# A nanobody against CutA

The target is the divalent-cation tolerance protein CutA from Micrococcales.

Target sequence: MNDVVEVIVTGPPDFMQKLVETLIGERLIACGQLAPIMSTYRWQGAVENATEVRAILHTTRECSDLVMRRIQEEHPYEVPCILISPVMAGNSRYLAWVAQETHKGPSSS

Starting nanobody, numbered sequentially along the chain: QVQLQESGGGLVQPGGSLRLSCAASGSLLSIKLVGWYRQPPGKQREWVATIYSDGSTYYADSVKGRFAISRDNAKNTVYLQMNDLKPEDTAVYYCNARKGDDSSWGQGTQVTVSS

Modelled complex:
Amino acid sequence: MNDVVEVIVTGPPDFMQKLVETLIGERLIACGQLAPIMSTYRWQGAVENATEVRAILHTTRECSDLVMRRIQEEHPYEVPCILISPVMAGNSRYLAWVAQETHKGPSSS
Amino acid sequence: QVQLQESGGGLVQPGGSLRLSCAASGSLLSIKLVGWYRQPPGKQREWVATIYSDGSTYYADSVKGRFAISRDNAKNTVYLQMNDLKPEDTAVYYCNARKGDDSSWGQGTQVTVSS
């Protein structure tokens, strides 16, 4: 089995952009894919909408706990959406690249 | 754990302004981020604005352009300047400070916007 996981996180657009840049620079994730979303939910008979950004982050299982902790520590929301899913299968070169770009290769020793 | 005390709430007419204060018992220099949250009547507490130790600020869409968060490290205080207030801004406002794994909440200050 590969060690790659997807981490899904949502939040305010400006914060999400900065978060992804920070995590990549620290080699905690290899990739962050950002998409604008509209969040919709029903509460007490009313439909509410919020404009947010959803990020899909690719990292390793080894880094995933640290990634989640870093997001929780810095995320402005009280209860942020942070979900981790294993990657069942993928392009083998891509999966290898994710592992290569995370957990600080030889330069972090 | 740092202790927080909010102040500056009150009754204001729509279109008015208030400045909330969040006074910290310890140095703000040791605090990674301070956020303002609010709990409207009968609703869950929601995020309003955050200021980070590096000076970065972020705002909820509903308050962007109307509210400004700032800090005064000498006074160990974080401020929320609220302009162009609307009835939907009525809530108890709380500040929250995070330092490493520790998190502290104040007791809240009531803001009421009514015509």

Every structure and every effect on binding described here is a computed prediction rather than a measurement.

## The CDR loops and the target's helices

The first mutant changes the binder's K to Y at position 32, in CDR1, and Y to F at position 58, in CDR2. Under these substitutions, predicted binding is far worse than for the starting design, which remains the current lead. K32 forms salt bridges with target E73 and E74, while Y58 rests against target D14 and F15. Losing the positive charge may be costly, but the mutant cannot be placed reliably and neither substitution is isolated.

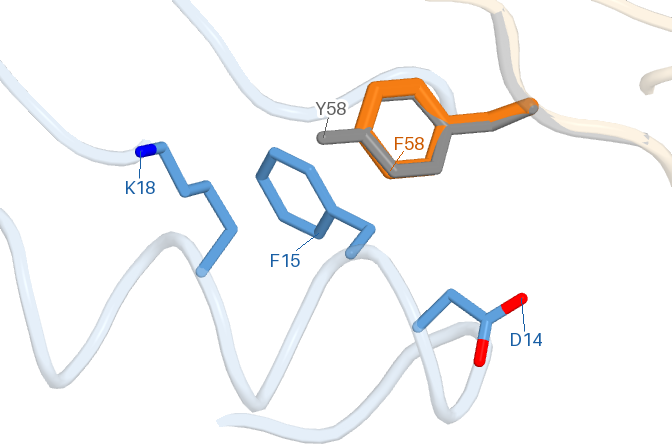
Y to F at position 58, overlaid on the earlier pose, with the old side chain gray, the new one orange and target D14, F15 and K18 blue. In every panel, a dashed line is a polar contact in that particular model; the text goes by what most predictions agree on, which may be fewer bonds.

Changing Y to R at position 58 makes predicted binding much weaker. Arginine has no dependable modelled position, but it probably cannot reproduce the fit of an aromatic ring against target F15, even with the acidic D14 nearby.

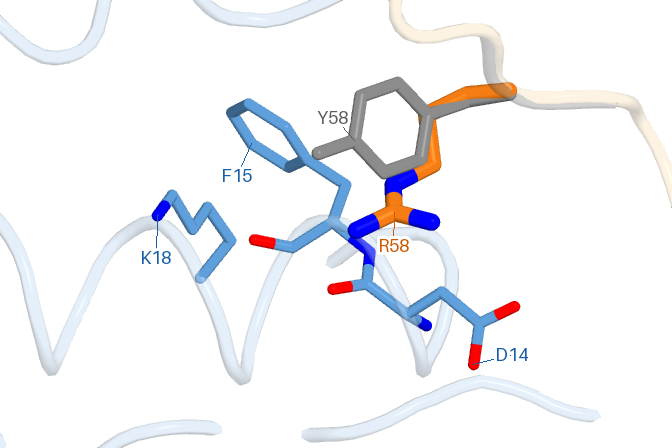
Y to R at position 58, overlaid on the earlier pose beside target D14, F15 and K18.

The next mutant combines Y to S at position 52, in CDR2, with G to H at position 100, in CDR3. By the model's reckoning, it is a far weaker binder than the current lead. Y52 lies against target F15 and E74 and hydrogen bonds to the E74 backbone, whereas G100 only grazes target E73. The missing tyrosine is the likelier cause, although the mutant's placement is uncertain and histidine may contribute.

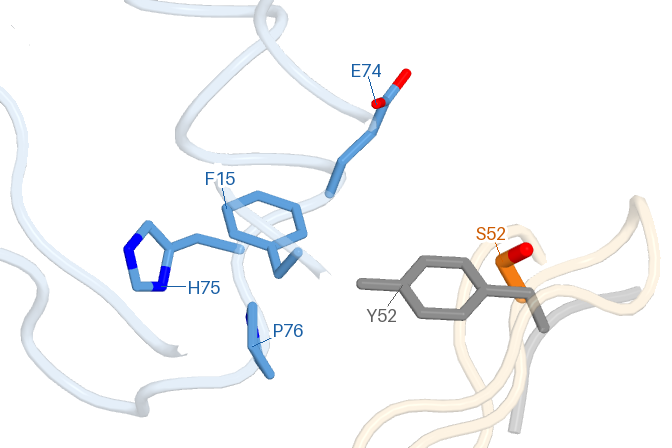
Y to S at position 52, with target F15, E74, H75 and P76.

With R to Y at position 98, in CDR3, the binder's predicted hold on the target loosens greatly. R98 hydrogen bonds to the backbone of target Q72 and H75, where a helix ends. Helix ends of this kind expose carbonyl oxygens, which probably suit a flexible, positive donor better than tyrosine. No clear binding mode emerges for the mutant.

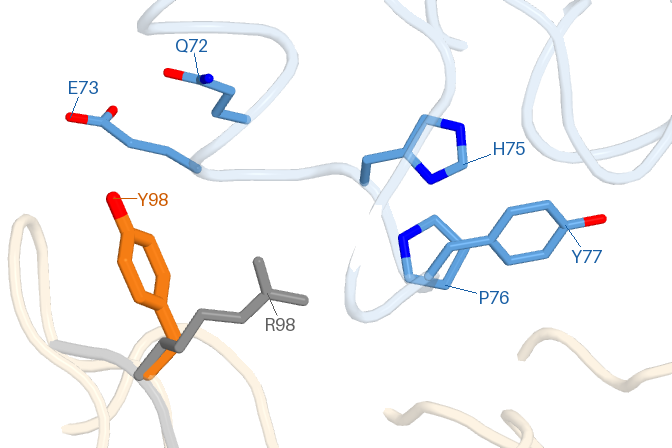
R to Y at position 98, overlaid on the earlier pose beside target Q72, E73, H75, P76 and Y77.

When S to I at position 53 and D to L at position 102 are introduced into the current lead, predicted binding declines. Neither original residue, in CDR2 and CDR3 respectively, touches the target consistently, and the mutant's docking is unresolved. The contacts do not explain this loss.

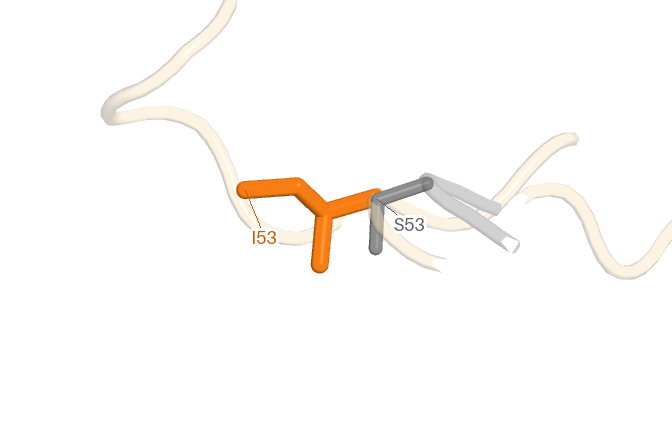
S to I at position 53, with no target residue close enough to draw.

Under D to T at position 101, in CDR3, computed binding is far worse. D101 sits near the like-charged target E73, so removing its charge might seem helpful. Yet the model finds no convincing arrangement for the mutant, and the contacts offer no reason why.

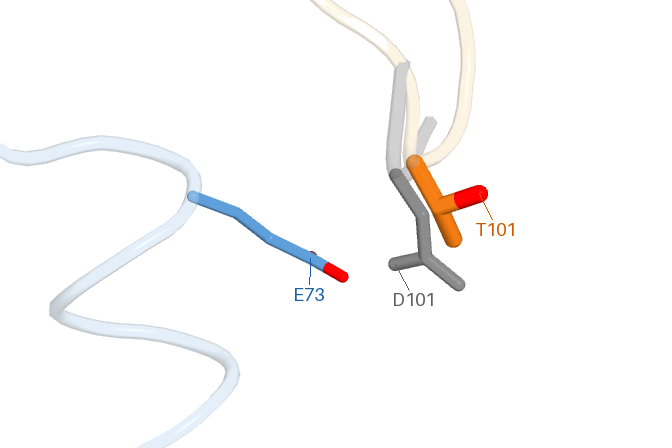
D to T at position 101, overlaid on the earlier pose beside target E73.

## CDR1 and the end of a target helix

Changing L to K at position 33 makes predicted binding stronger. Leucine merely leans against target E74, whereas lysine hydrogen bonds to the backbone of target E73 and H75. Its ammonium group plausibly suits both the exposed carbonyls and the acidic surroundings. Binder R98 gives up its own bond to H75, so lysine partly takes over an existing role. This mutant becomes the current lead.

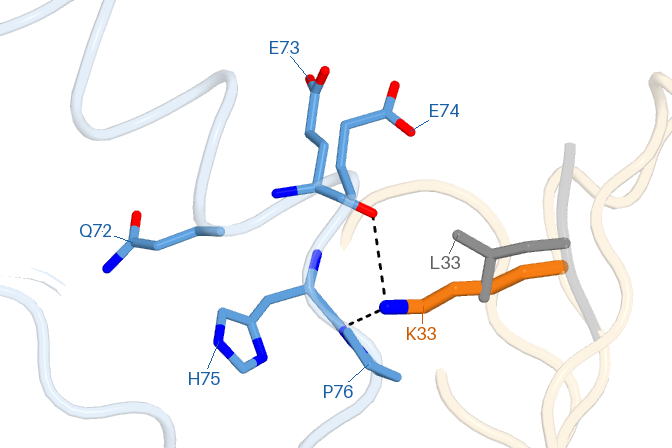
L to K at position 33, with target Q72 through P76.

The following mutant pairs K to L at position 33 with D to L at position 102. The model rates it a far weaker binder than the current lead. Its orientation is uncertain, but a leucine side chain cannot supply lysine's hydrogen bonds to the target backbone. That probably accounts for some of the loss, though an indirect effect from position 102 remains possible.

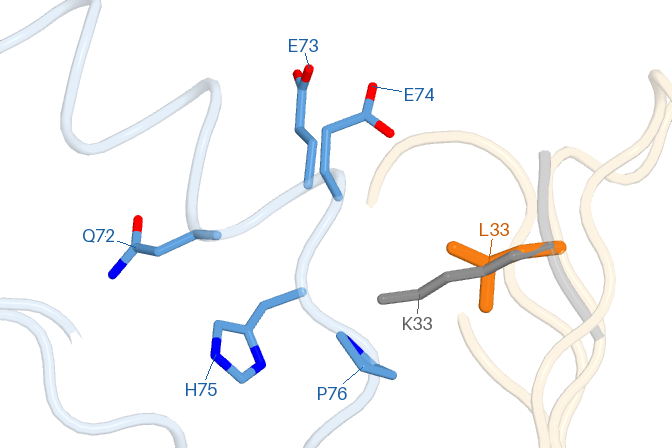
K to L at position 33, overlaid on the earlier pose beside target Q72 through P76.

## The CDR2 face and its neighbours

With Y to S at position 52 alone, the binder's modelled hold loosens sharply. In the current lead, Y52 presses against target E74 and hydrogen bonds to its backbone. Serine keeps a hydroxyl but is probably too short to do both jobs, and the mutant has no well-defined position on the target.

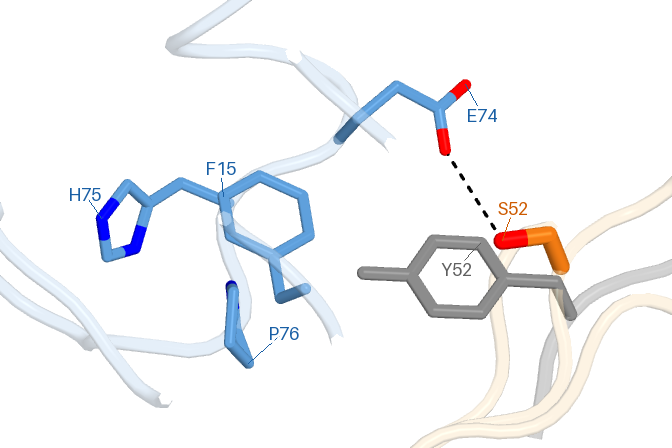
Y to S at position 52, beside target F15, E74, H75 and P76.

When Y to R at position 52 is introduced instead, predicted binding declines steeply. Arginine offers length and a charge complementary to target E74, yet yields no trustworthy complex. The site appears to favor tyrosine's shape over simple charge matching.

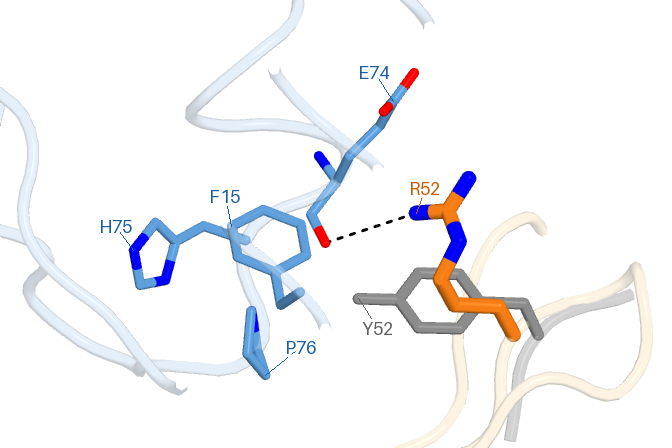
Y to R at position 52, with target F15, E74, H75 and P76.

Under Y to D at position 52 together with Y to N at position 58, expected binding is far worse. The rings that meet target E74, D14 and F15 give way to short polar groups, and the docking becomes uncertain. Lost packing is a likely cause, perhaps compounded by repulsion between the new aspartate and target E74.

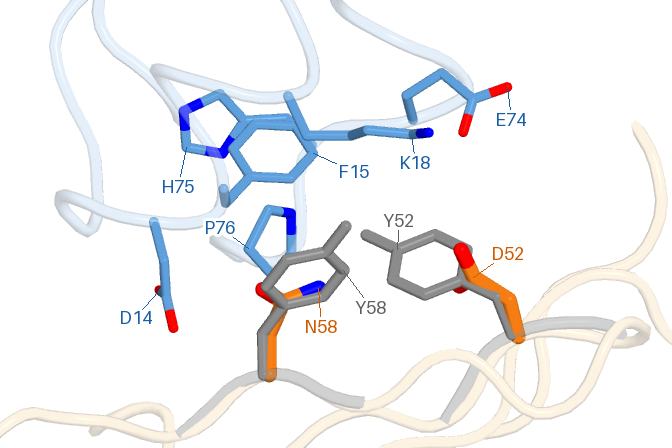
Y to D at position 52 and Y to N at position 58, overlaid on the earlier pose beside target D14, F15, K18 and E74 through P76.

Combining Y to S at position 52 with Y to L at position 58 makes predicted binding much weaker. Leucine could in principle preserve nonpolar contact with target F15, but no reliable arrangement is found. Because the serine substitution is damaging alone, this mutant says little about leucine.

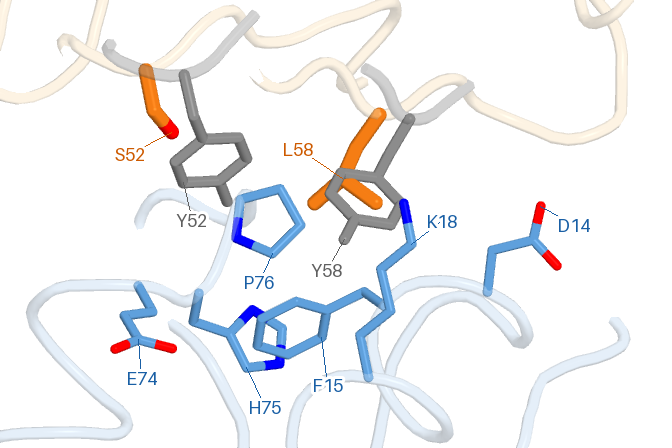
Y to S at position 52 and Y to L at position 58, with target D14, F15, K18 and E74 through P76.

The next mutant carries K to H at position 32 and Y to F at position 58. By the model's reckoning, it is a stronger binder than the current lead, which it replaces. H32 trades lysine's salt bridge with target E74 for a hydrogen bond and nestles against E73 and E74. F58 keeps the contacts with target D14 and F15 and adds K18. Elsewhere, binder Y37 gains contact with target E78, and binder S56 with target K18.

Neither substitution can take sole credit. Phenylalanine also appears in the first mutant, so the contrast suggests that the residue at position 32, or the presence of K33, matters to the outcome.

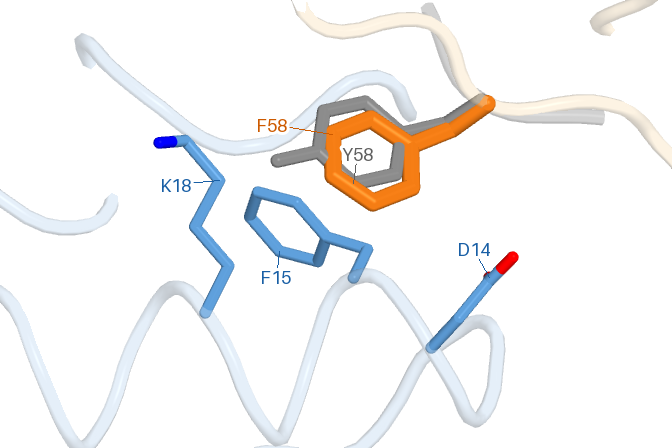
Y to F at position 58, with target D14, F15 and K18.

With F to K at position 58, the predicted hold on the target loosens greatly. The ring that spans target D14, F15 and K18 is gone, and the model cannot settle on a complex. Lysine probably covers this patch poorly and may also be repelled by target K18.

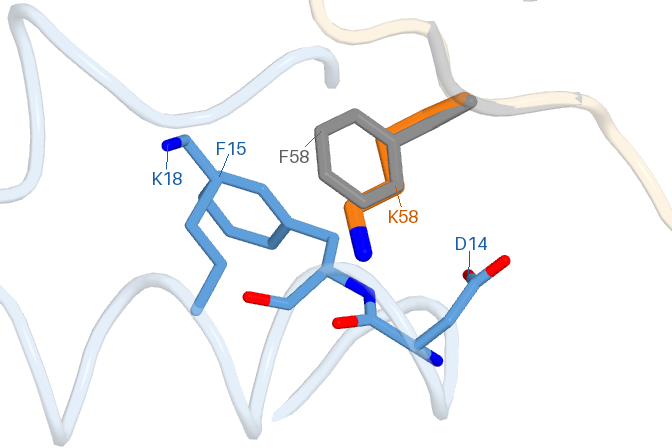
F to K at position 58, overlaid on the earlier pose beside target D14, F15 and K18.

## The rim and centre of the interface

When D to G at position 101 is introduced into the current lead, predicted binding holds roughly steady. Neither residue makes a lasting target contact in this background, and the substitution is not carried forward. Aspartate thus seems dispensable here, so the earlier loss with threonine may reflect that particular residue or the earlier background.

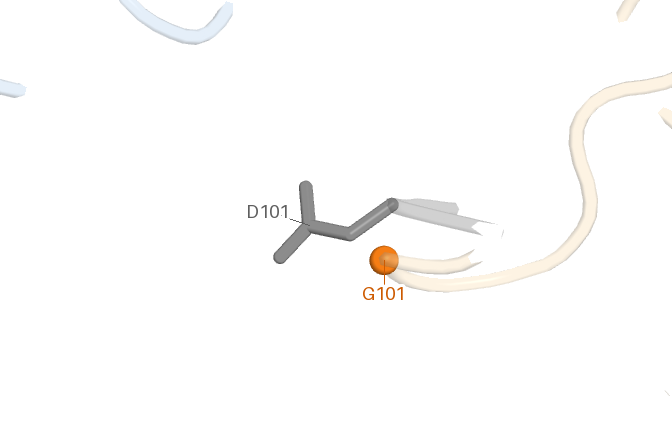
D to G at position 101, with no target residue near enough to show.

Under Y to S at position 52, now alongside H32 and F58, computed binding is far worse. Serine does hydrogen bond to target E74, but tyrosine's packing against F15 and E74 and its bond to the backbone disappear. Binder H32 also loses its hydrogen bond to E74. A hydroxyl apparently cannot stand in for the whole tyrosine.

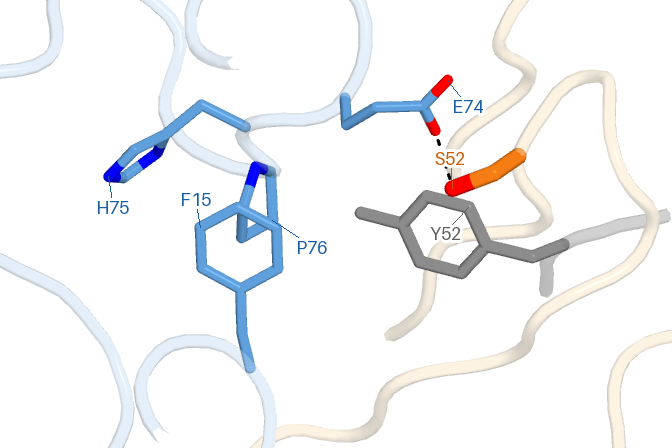
Y to S at position 52, shown with target F15, E74, H75 and P76.

Changing H to P at position 32 and K to L at position 33 makes predicted binding much weaker. Neither new side chain can donate the hydrogen bonds that link CDR1 to target E73, E74 and H75, and proline may also distort the loop. The mutant's placement is unresolved, and the two effects cannot be separated.

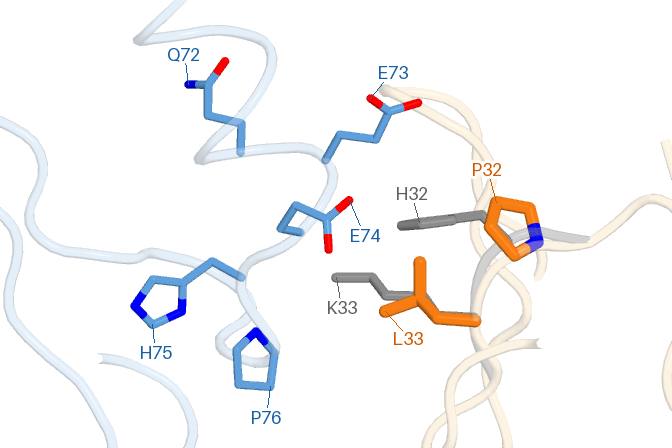
H to P at position 32 and K to L at position 33, overlaid on the earlier pose beside target Q72 through P76.

By the model's estimate, the mutant with F to S at position 58 is a far weaker binder than the current lead. Its contacts cannot be assigned, but serine is presumably too small to cover target D14, F15 and K18. Together with the arginine and lysine results, this points to a preference for a broad nonpolar side chain.

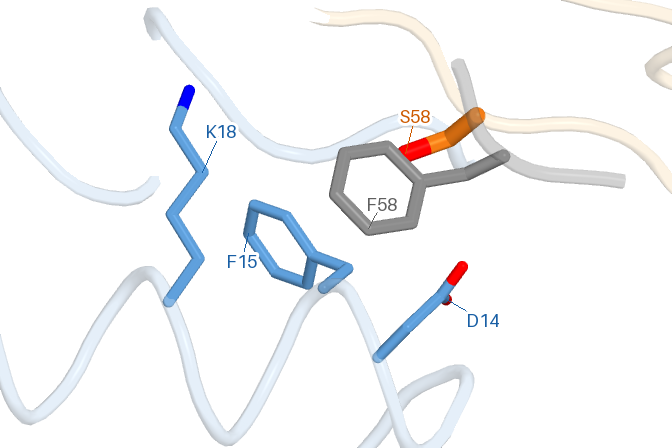
F to S at position 58, with target D14, F15 and K18.

With T to I at position 57, in CDR2, the binder's predicted hold tightens, and the mutant becomes the current lead. Neither residue touches the target consistently, so the contacts leave the gain unexplained. An influence on the neighbouring F58 is conceivable but not shown.

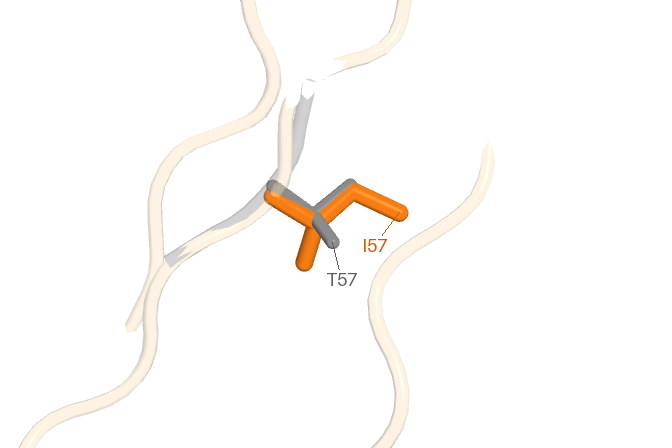
T to I at position 57, with no target residue close enough to draw.

## The interface as a whole

This last mutant is the best design overall, with predicted binding far better than at the start. It carries K to H at position 32, L to K at position 33, T to I at position 57 and Y to F at position 58.

Final sequence: QVQLQESGGGLVQPGGSLRLSCAASGSLLSIHKVGWYRQPPGKQREWVATIYSDGSIFYADSVKGRFAISRDNAKNTVYLQMNDLKPEDTAVYYCNARKGDDSSWGQGTQVTVSS

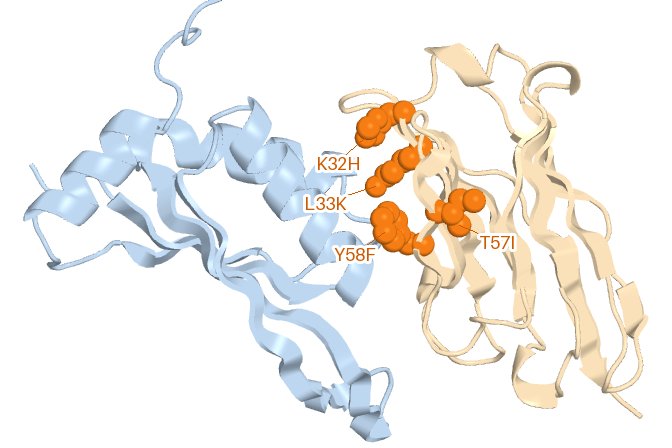
The final complex, with the target pale blue, the binder pale orange and the side chains that differ from the start as orange spheres.

In the confidently modelled final complex, the unchanged framework supports the loops. Binder W47 lies against target P12, P76 and Y77, and binder Y37 hydrogen bonds to the P76 backbone. Target E78 forms a salt bridge with binder R45 and touches binder W105. No mutant tests these positions.

At the acidic helix end around target E73 to H75, the predictions favor hydrogen-bond donors, especially those that reach the backbone: lysine at binder position 33 and tyrosine at 52, with arginine retained at 98. Against target D14, F15 and K18, they favor an aromatic ring at position 58, with phenylalanine doing best when paired with histidine at 32. Isoleucine at 57 is favored without direct contact.

They disfavor small or charged replacements for the rings at 52 and 58, a return to leucine at 33, tyrosine at 98 and threonine at 101. Although this surface is acidic, added positive charge is predicted to help only at position 33, where it finds backbone partners without displacing an aromatic ring.